User: The target is an M48 family metallopeptidase from Sulfolobaceae.

Target sequence: MPTLDTPHSILNEVIRDVLKRWGKSTRAEVQLMPFNPSILGFVRAGQETIYVNTVPLSGVNHDNLGQYLYVVILHEYLHLLGVADEREVRRMTLEIVDEKFGESSFAHNLSLNLADPRDVMLMNSWKNGRPHTYM

Starting minibinder: SEEEELEYGPLTLHLTPENADEYERRFKRSSDEVARFLLQMVREFKRSGAEEQEIYIPYVRRRR

The predicted pose of the binder on its target:
């Protein structure tokens, strides 16, 4: 399991990367805690804390932990910045991730898997639509 | 059940006082583990007295 300082350090890196690319920032915090294993994390709009679930995190290969945390934290940080549209979050996430880690990276693949399948022509593992009342 | 494929995606939960009771009933009836987490979120929203709350939840789900 990663140390508490590793998620905080990655959040700082996310904030710097977003500021450099889009000139925007907001106050954010990260908290690791265990909850339902199917959920990677969550954030409430208008608040500051990104919650990262330690349960799925504990199953991530050590070589990929940094990229895993980066993608999940970046995804939620963009929402805290006010990006509500999941398609836009996906596009912004892929843009940074591909520049930072490369298009063949673990981070790239995870970012595609978090995207709405209808917006990603290369993603074949997920076919579900995205209704606004989706559970 | 045994699933061979995982489904990833974002879930957006948009809560208002008008829809919160219906979401609570729906999630309470469900045996789905994600629904239990969502039920907690709805109940916290209702206790908060807020007029609106968006919650953004990246998740993984096994396909049926």
């Amino acid at each position: 399991m990663p140390t508490l300082d590793t998620p905080h350090s990655i959040l700082n890196e996310v904030i710097r990367d977003v500021l450099k690319r889009w000139g925007k920032s907001t106050r954010a915090e990260v908290q690791l805690m265990p909850f339902n294993p199917s959920i990677l994390g969550f954030v409430r709009a208008g608040q500051e804390t990104i919650y990262v679930n330690t349960v799925p995190l504990s199953g991530v290969n050590h070589d990929n932990l940094g990229q895993y945390l980066y993608v999940v934290i970046l995804h939620e940080y963009l929402h805290l910045l006010g990006v509500a549209d999941e398609r836009e979050v996906r596009r912004m996430t892929l843009e940074i991730v591909d520049e930072k880690f490369g298009e063949s990276s673990f981070a790239h693949n995870l970012s595609l898997n978090l995207a709405d399948p209808r917006d990603v022509m290369l993603m074949n593992s997920w076919k579900n639509g995205r209704p606004h009342t989706y559970m | 059940s045994e699933e061979e494929e995982l489904e990833y995606g974002p879930l957006t939960l948009h809560l208002t006082p008008e829809n919160a009771d219906e979401y609570e009933r729906r999630f309470k009836r469900s045996s789905d583990e994600v629904a239990r987490f969502l039920l907690q979120m709805v109940r916290e929203f209702k206790r908060s007295g807020a007029e609106e709350q968006e919650i953004y939840i990246p998740y993984v789900r096994r396909r049926r």

Advisor: All structures and binding outcomes here are computed predictions, not measurements.

User: What does L11Y/E44D/E54A do to the binder?

Advisor: Predicted affinity falls. Binder D44 keeps the salt bridge to target R44, A54 keeps the backbone hydrogen bond to target A45, and Y11 only grazes target E86. The binder shifts and loses packing on target L40, F42 and N113, with no single mutation clearly responsible.

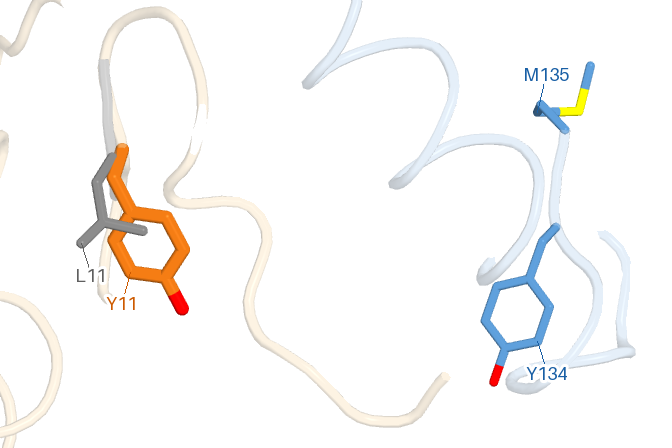
L11Y with target Y134 and M135, showing the old side chain in gray, the new in orange and target residues in blue. Throughout, dashed lines are the polar contacts of just the one model drawn; the text goes by what most predictions agree on, which may be fewer bonds.

User: And P58R?

Advisor: It is predicted to be neutral. Proline rests against target H75 and E76; arginine adds hydrogen bonds to target G41, H75 and H79 and salt bridges to E76 and E86. Contacts lost as the binder moves, including its T12 hydrogen bond to target E86, may offset these.

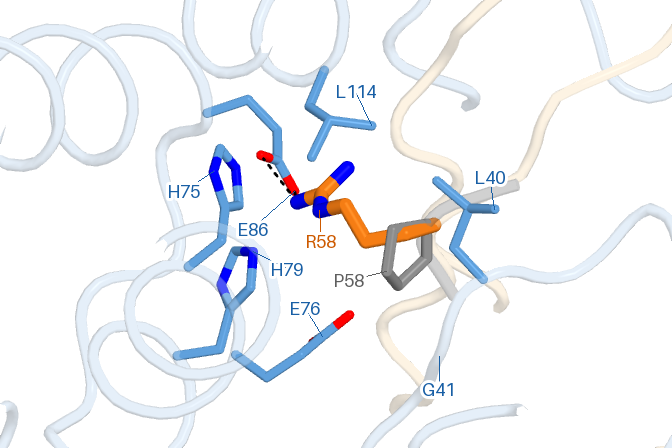
P58R with target H75, E76, H79 and E86.

User: What about E44D alone?

Advisor: Predicted affinity is about unchanged. The shorter acid still pairs with target R44, so this mutation alone is unlikely to explain the first mutant's loss.

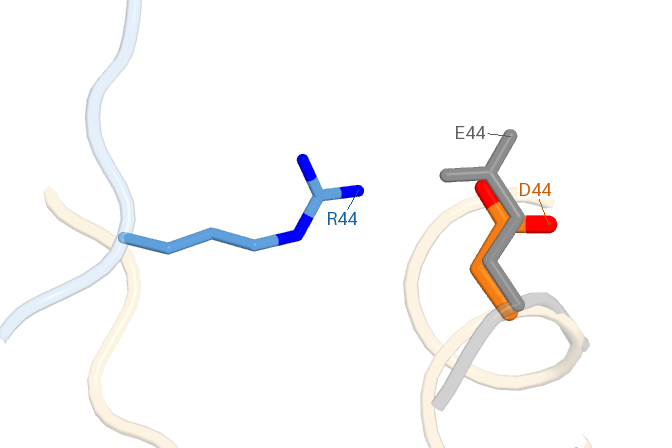
E44D with target R44.

User: How does E33L/R63K fare?

Advisor: It comes out behind in the prediction. Binder position 33 still bonds to target N36 through its backbone, and position 63 makes no lasting contact either way. The binder shifts, but the contacts leave the loss unexplained.

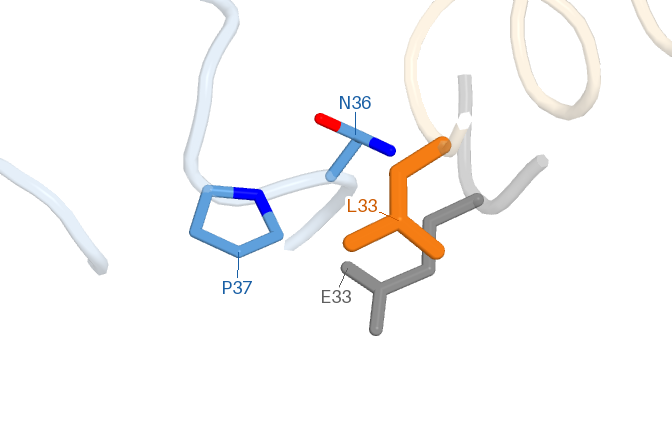
E33L with target N36 and P37.

User: And Y59K?

Advisor: It is computed to be unfavorable. Tyrosine lies against target I39, whereas lysine lies against S38, and binder V60 loses its backbone bond to target S38. The ring may help keep this strand aligned.

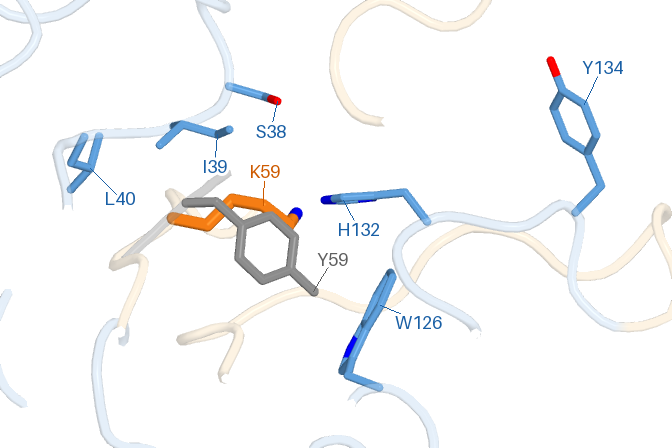
Y59K with target S38, I39 and L40.

User: What happens with E22R/E33L/P58R?

Advisor: Predicted affinity rises, and this mutant replaces the start as the working design. Binder R58 adds hydrogen bonds to target G41 and H75 and a salt bridge to E86. Binder L33 keeps its backbone bond, and R22 has no stable contact. P58R alone is neutral, so the credit belongs to the combination.

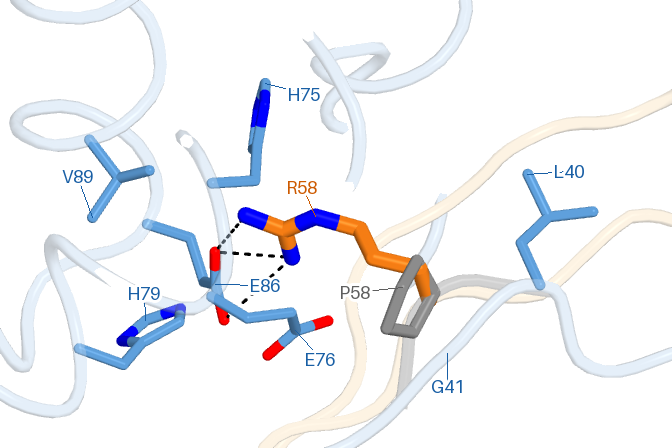
P58R with target G41, H75, E76 and E86.

User: What about G9R/R58Q/Y59I?

Advisor: It comes out level in the prediction and is not kept. Binder Q58 gives up the salt bridge but hydrogen-bonds to target E76 and the V72 backbone, suggesting that a neutral polar group can serve here. Binder I59 rests on target I39, while R9 merely brushes target Y134.

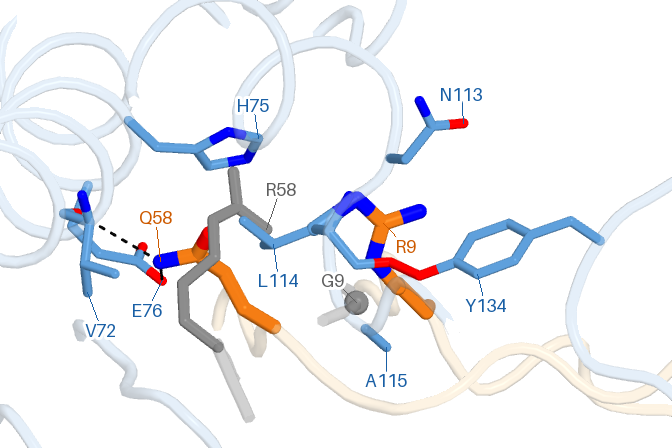
R58Q and G9R with target V72, H75, E76 and Y134.

User: And E5D/E54T?

Advisor: This is a predicted gain, and both mutations join the working design. Binder position 5 makes no lasting contact, and T54 retains the backbone bond to target A45. Elsewhere, binder R58 adds a salt bridge to target E76. Threonine favors strands and may steady this one, though neither mutation is tested alone.

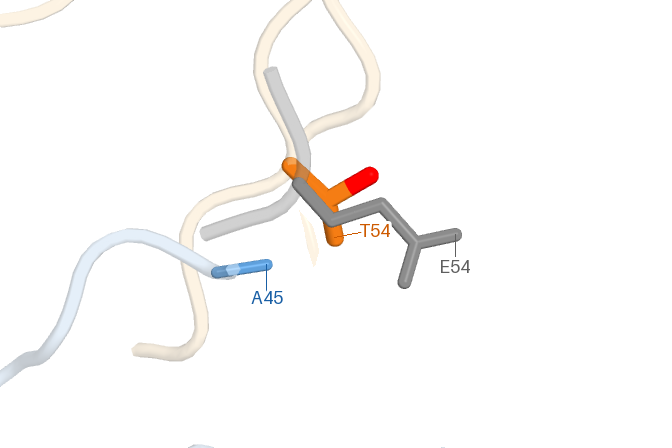
E54T with target A45.

User: How does I55Q/Y56F do?

Advisor: Predicted affinity falls sharply. Binder I55 packs against target R44, which glutamine hardly reaches. Binder F56 keeps tyrosine's contacts with target V43, H79 and A84 but lacks its hydroxyl. Either the weaker packing or the missing polar group could matter.

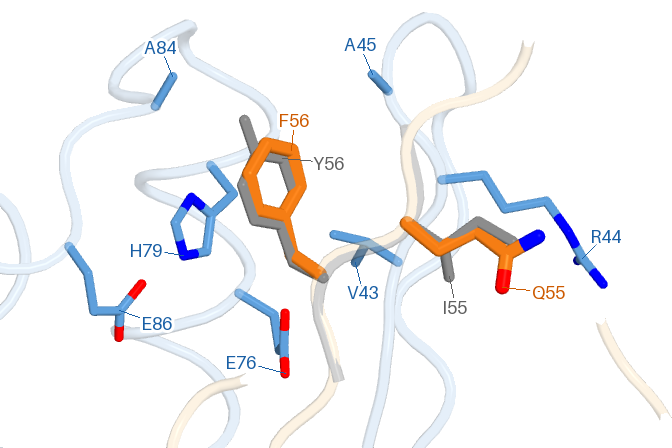
Y56F and I55Q with target V43, R44, H79 and A84.

User: And Y23W/Y56M/R64H?

Advisor: It comes out far behind in the prediction. Binder M56 trades target A84 for A45, and binder R58 loses its salt bridge to target E76. Binder positions 23 and 64 have no stable contacts, making the lost ring at 56 a suspect, although W23 could disturb the fold.

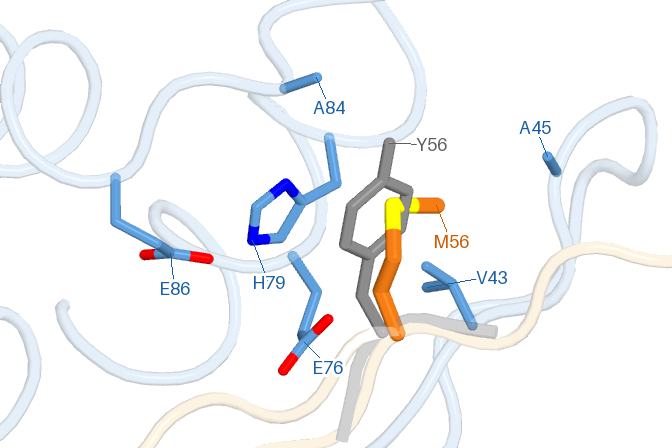
Y56M with target V43, A45, H79 and A84.

User: What about V34A/F37Y/Y59R?

Advisor: The predicted loss is large. All three positions keep their partners, but the binder moves, its Y8 leaving target L40 and N113 and its P10 leaving target A115. The contacts do not single out a cause.

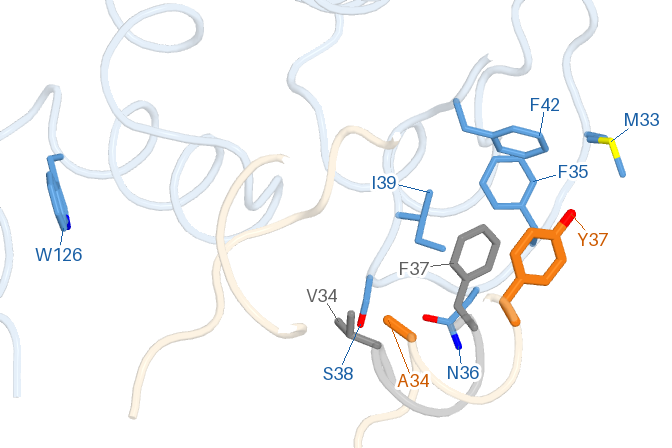
F37Y and V34A with target F35, N36, I39 and F42.

User: What does F37W do?

Advisor: It is predicted to be deleterious. Tryptophan meets the same target F35, N36, I39 and F42, but binder Y8 and V60 lose packing on target L40 and S38, respectively. The larger ring may fit this mostly hydrophobic patch only by displacing the binder.

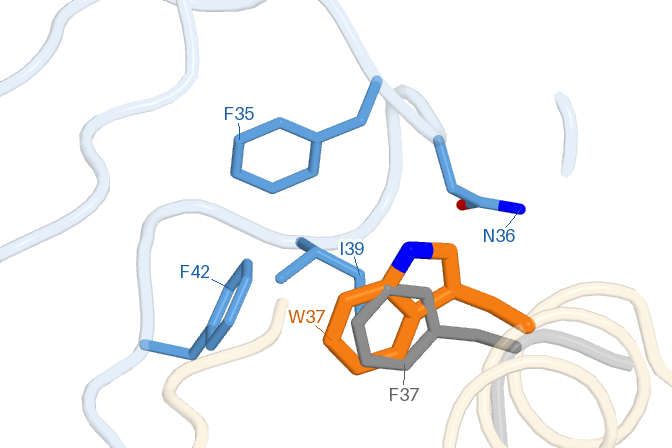
F37W, with the old binder laid onto the new pose, beside target F35, N36, I39 and F42.

User: And Y23K/L38P?

Advisor: It is computed to be strongly unfavorable. Neither position holds a target contact before or after, yet binder Y8 and P10 lose packing. Damage to the fold is plausible: proline interrupts the second helix's backbone hydrogen bonding, and lysine removes a ring from the first helix.

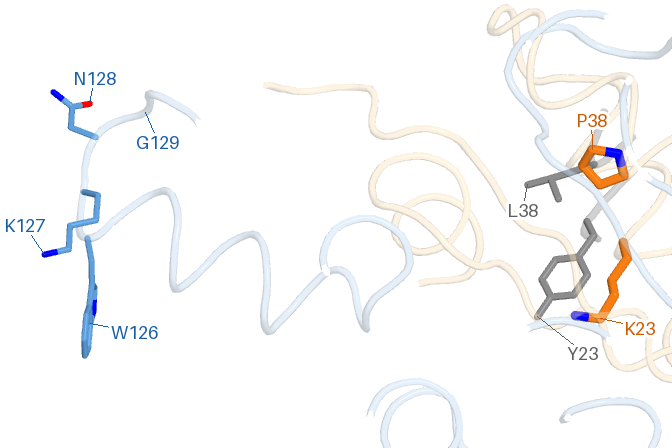
Y23K and L38P with target W126, K127, N128 and G129.

User: How about T12V?

Advisor: Predicted affinity drops. Both side chains only skim target E86, and the binder shifts. A hydroxyl may suit that acidic neighbor better than a methyl, but so faint a contact is weak evidence.

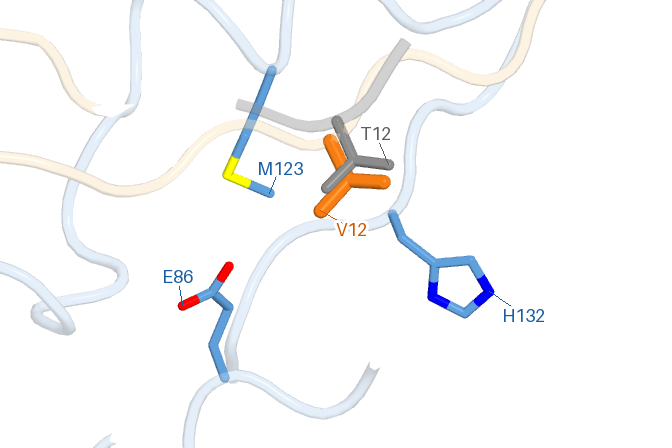
T12V with target E86, M123 and H132.

User: And P10S?

Advisor: It comes out ahead in the prediction and enters the working design. Serine stays against target E86, gives up A115, and hydrogen-bonds to the target's L114 backbone. Its own backbone bonds to target D119, probably using the amide hydrogen that proline lacks. Binder L11 also gains packing on target M123.

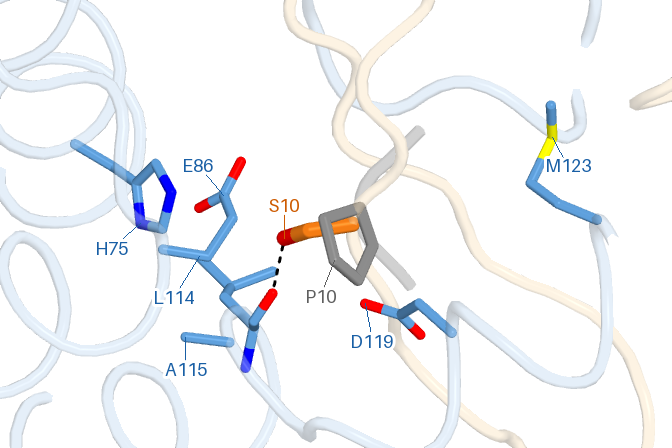
P10S with target E86, L114, A115 and D119.

User: What happens with Q53T/R58H/R64L?

Advisor: Predicted affinity falls steeply. Binder H58 keeps the backbone bonds but loses the salt bridges to target E76 and E86, and binder T53 loses glutamine's hydrogen bonds to target A45 and Q47. Both replacements are probably too short, though their effects cannot be separated. Binder position 64 still has no lasting contact.

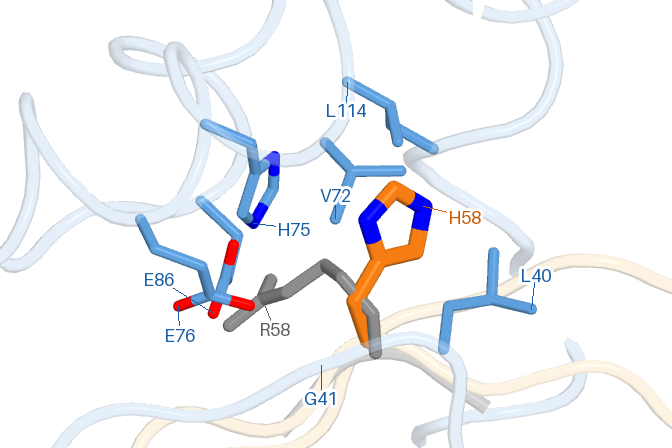
R58H with target V72, H75, E76 and E86.

User: And L33A/V34T?

Advisor: The result is a predicted loss. Binder A33 keeps the backbone bond to target N36, while T34 stays on target W126 and adds a hydrogen bond to S38. However, binder Y59 loses its bond to target D119, and binder R61 leaves target L122, which may outweigh the addition.

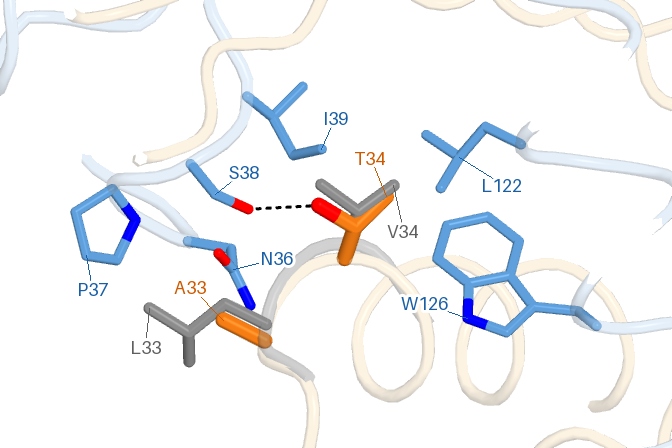
V34T and L33A with target N36, S38, L122 and W126.

User: Which design is best overall?

Advisor: The working design carrying E5D/P10S/E22R/E33L/E54T/P58R comes out far ahead of the start in the prediction, with a confidently modelled interface.

Its sequence: SEEEDLEYGSLTLHLTPENADRYERRFKRSSDLVARFLLQMVREFKRSGAEEQTIYIRYVRRRR

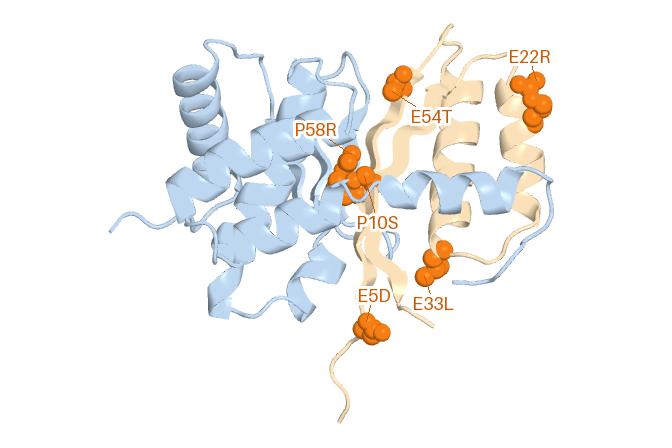
The final complex, with the target pale blue, the binder pale orange and side chains that differ from the start as orange spheres.

User: What does this target want from a binder?

Advisor: The predictions favor a strand whose backbone, at binder positions 54, 56, 58 and 60, pairs with target A45, V43, G41, L40 and S38. Along it, they favor a long hydrogen-bond donor at 58 facing target H75, E76 and E86: arginine in the best design, with glutamine holding level in one combination. The preferred strand also has Q53 reaching target Q47, hydrophobic I55 against target R44 and aromatic Y56 against target H79, though that evidence comes from combined mutations.

Around this strand, they favor a small polar serine at binder position 10 for target L114 and D119, and phenylalanine at 37 for target F35, I39 and F42. Either acid at binder position 44 pairs with target R44. In the final model, binder Y8 covers target L40 and L114, while binder F27, V34 and L38 surround target W126.

The predictions argue against tryptophan at binder position 37, lysine at 59 and valine at 12, and, less directly, against histidine at 58 or proline within the second helix. Keeping a residue's own contacts is not enough, since several mutants do so and still lose predicted affinity as the rest of the binder shifts.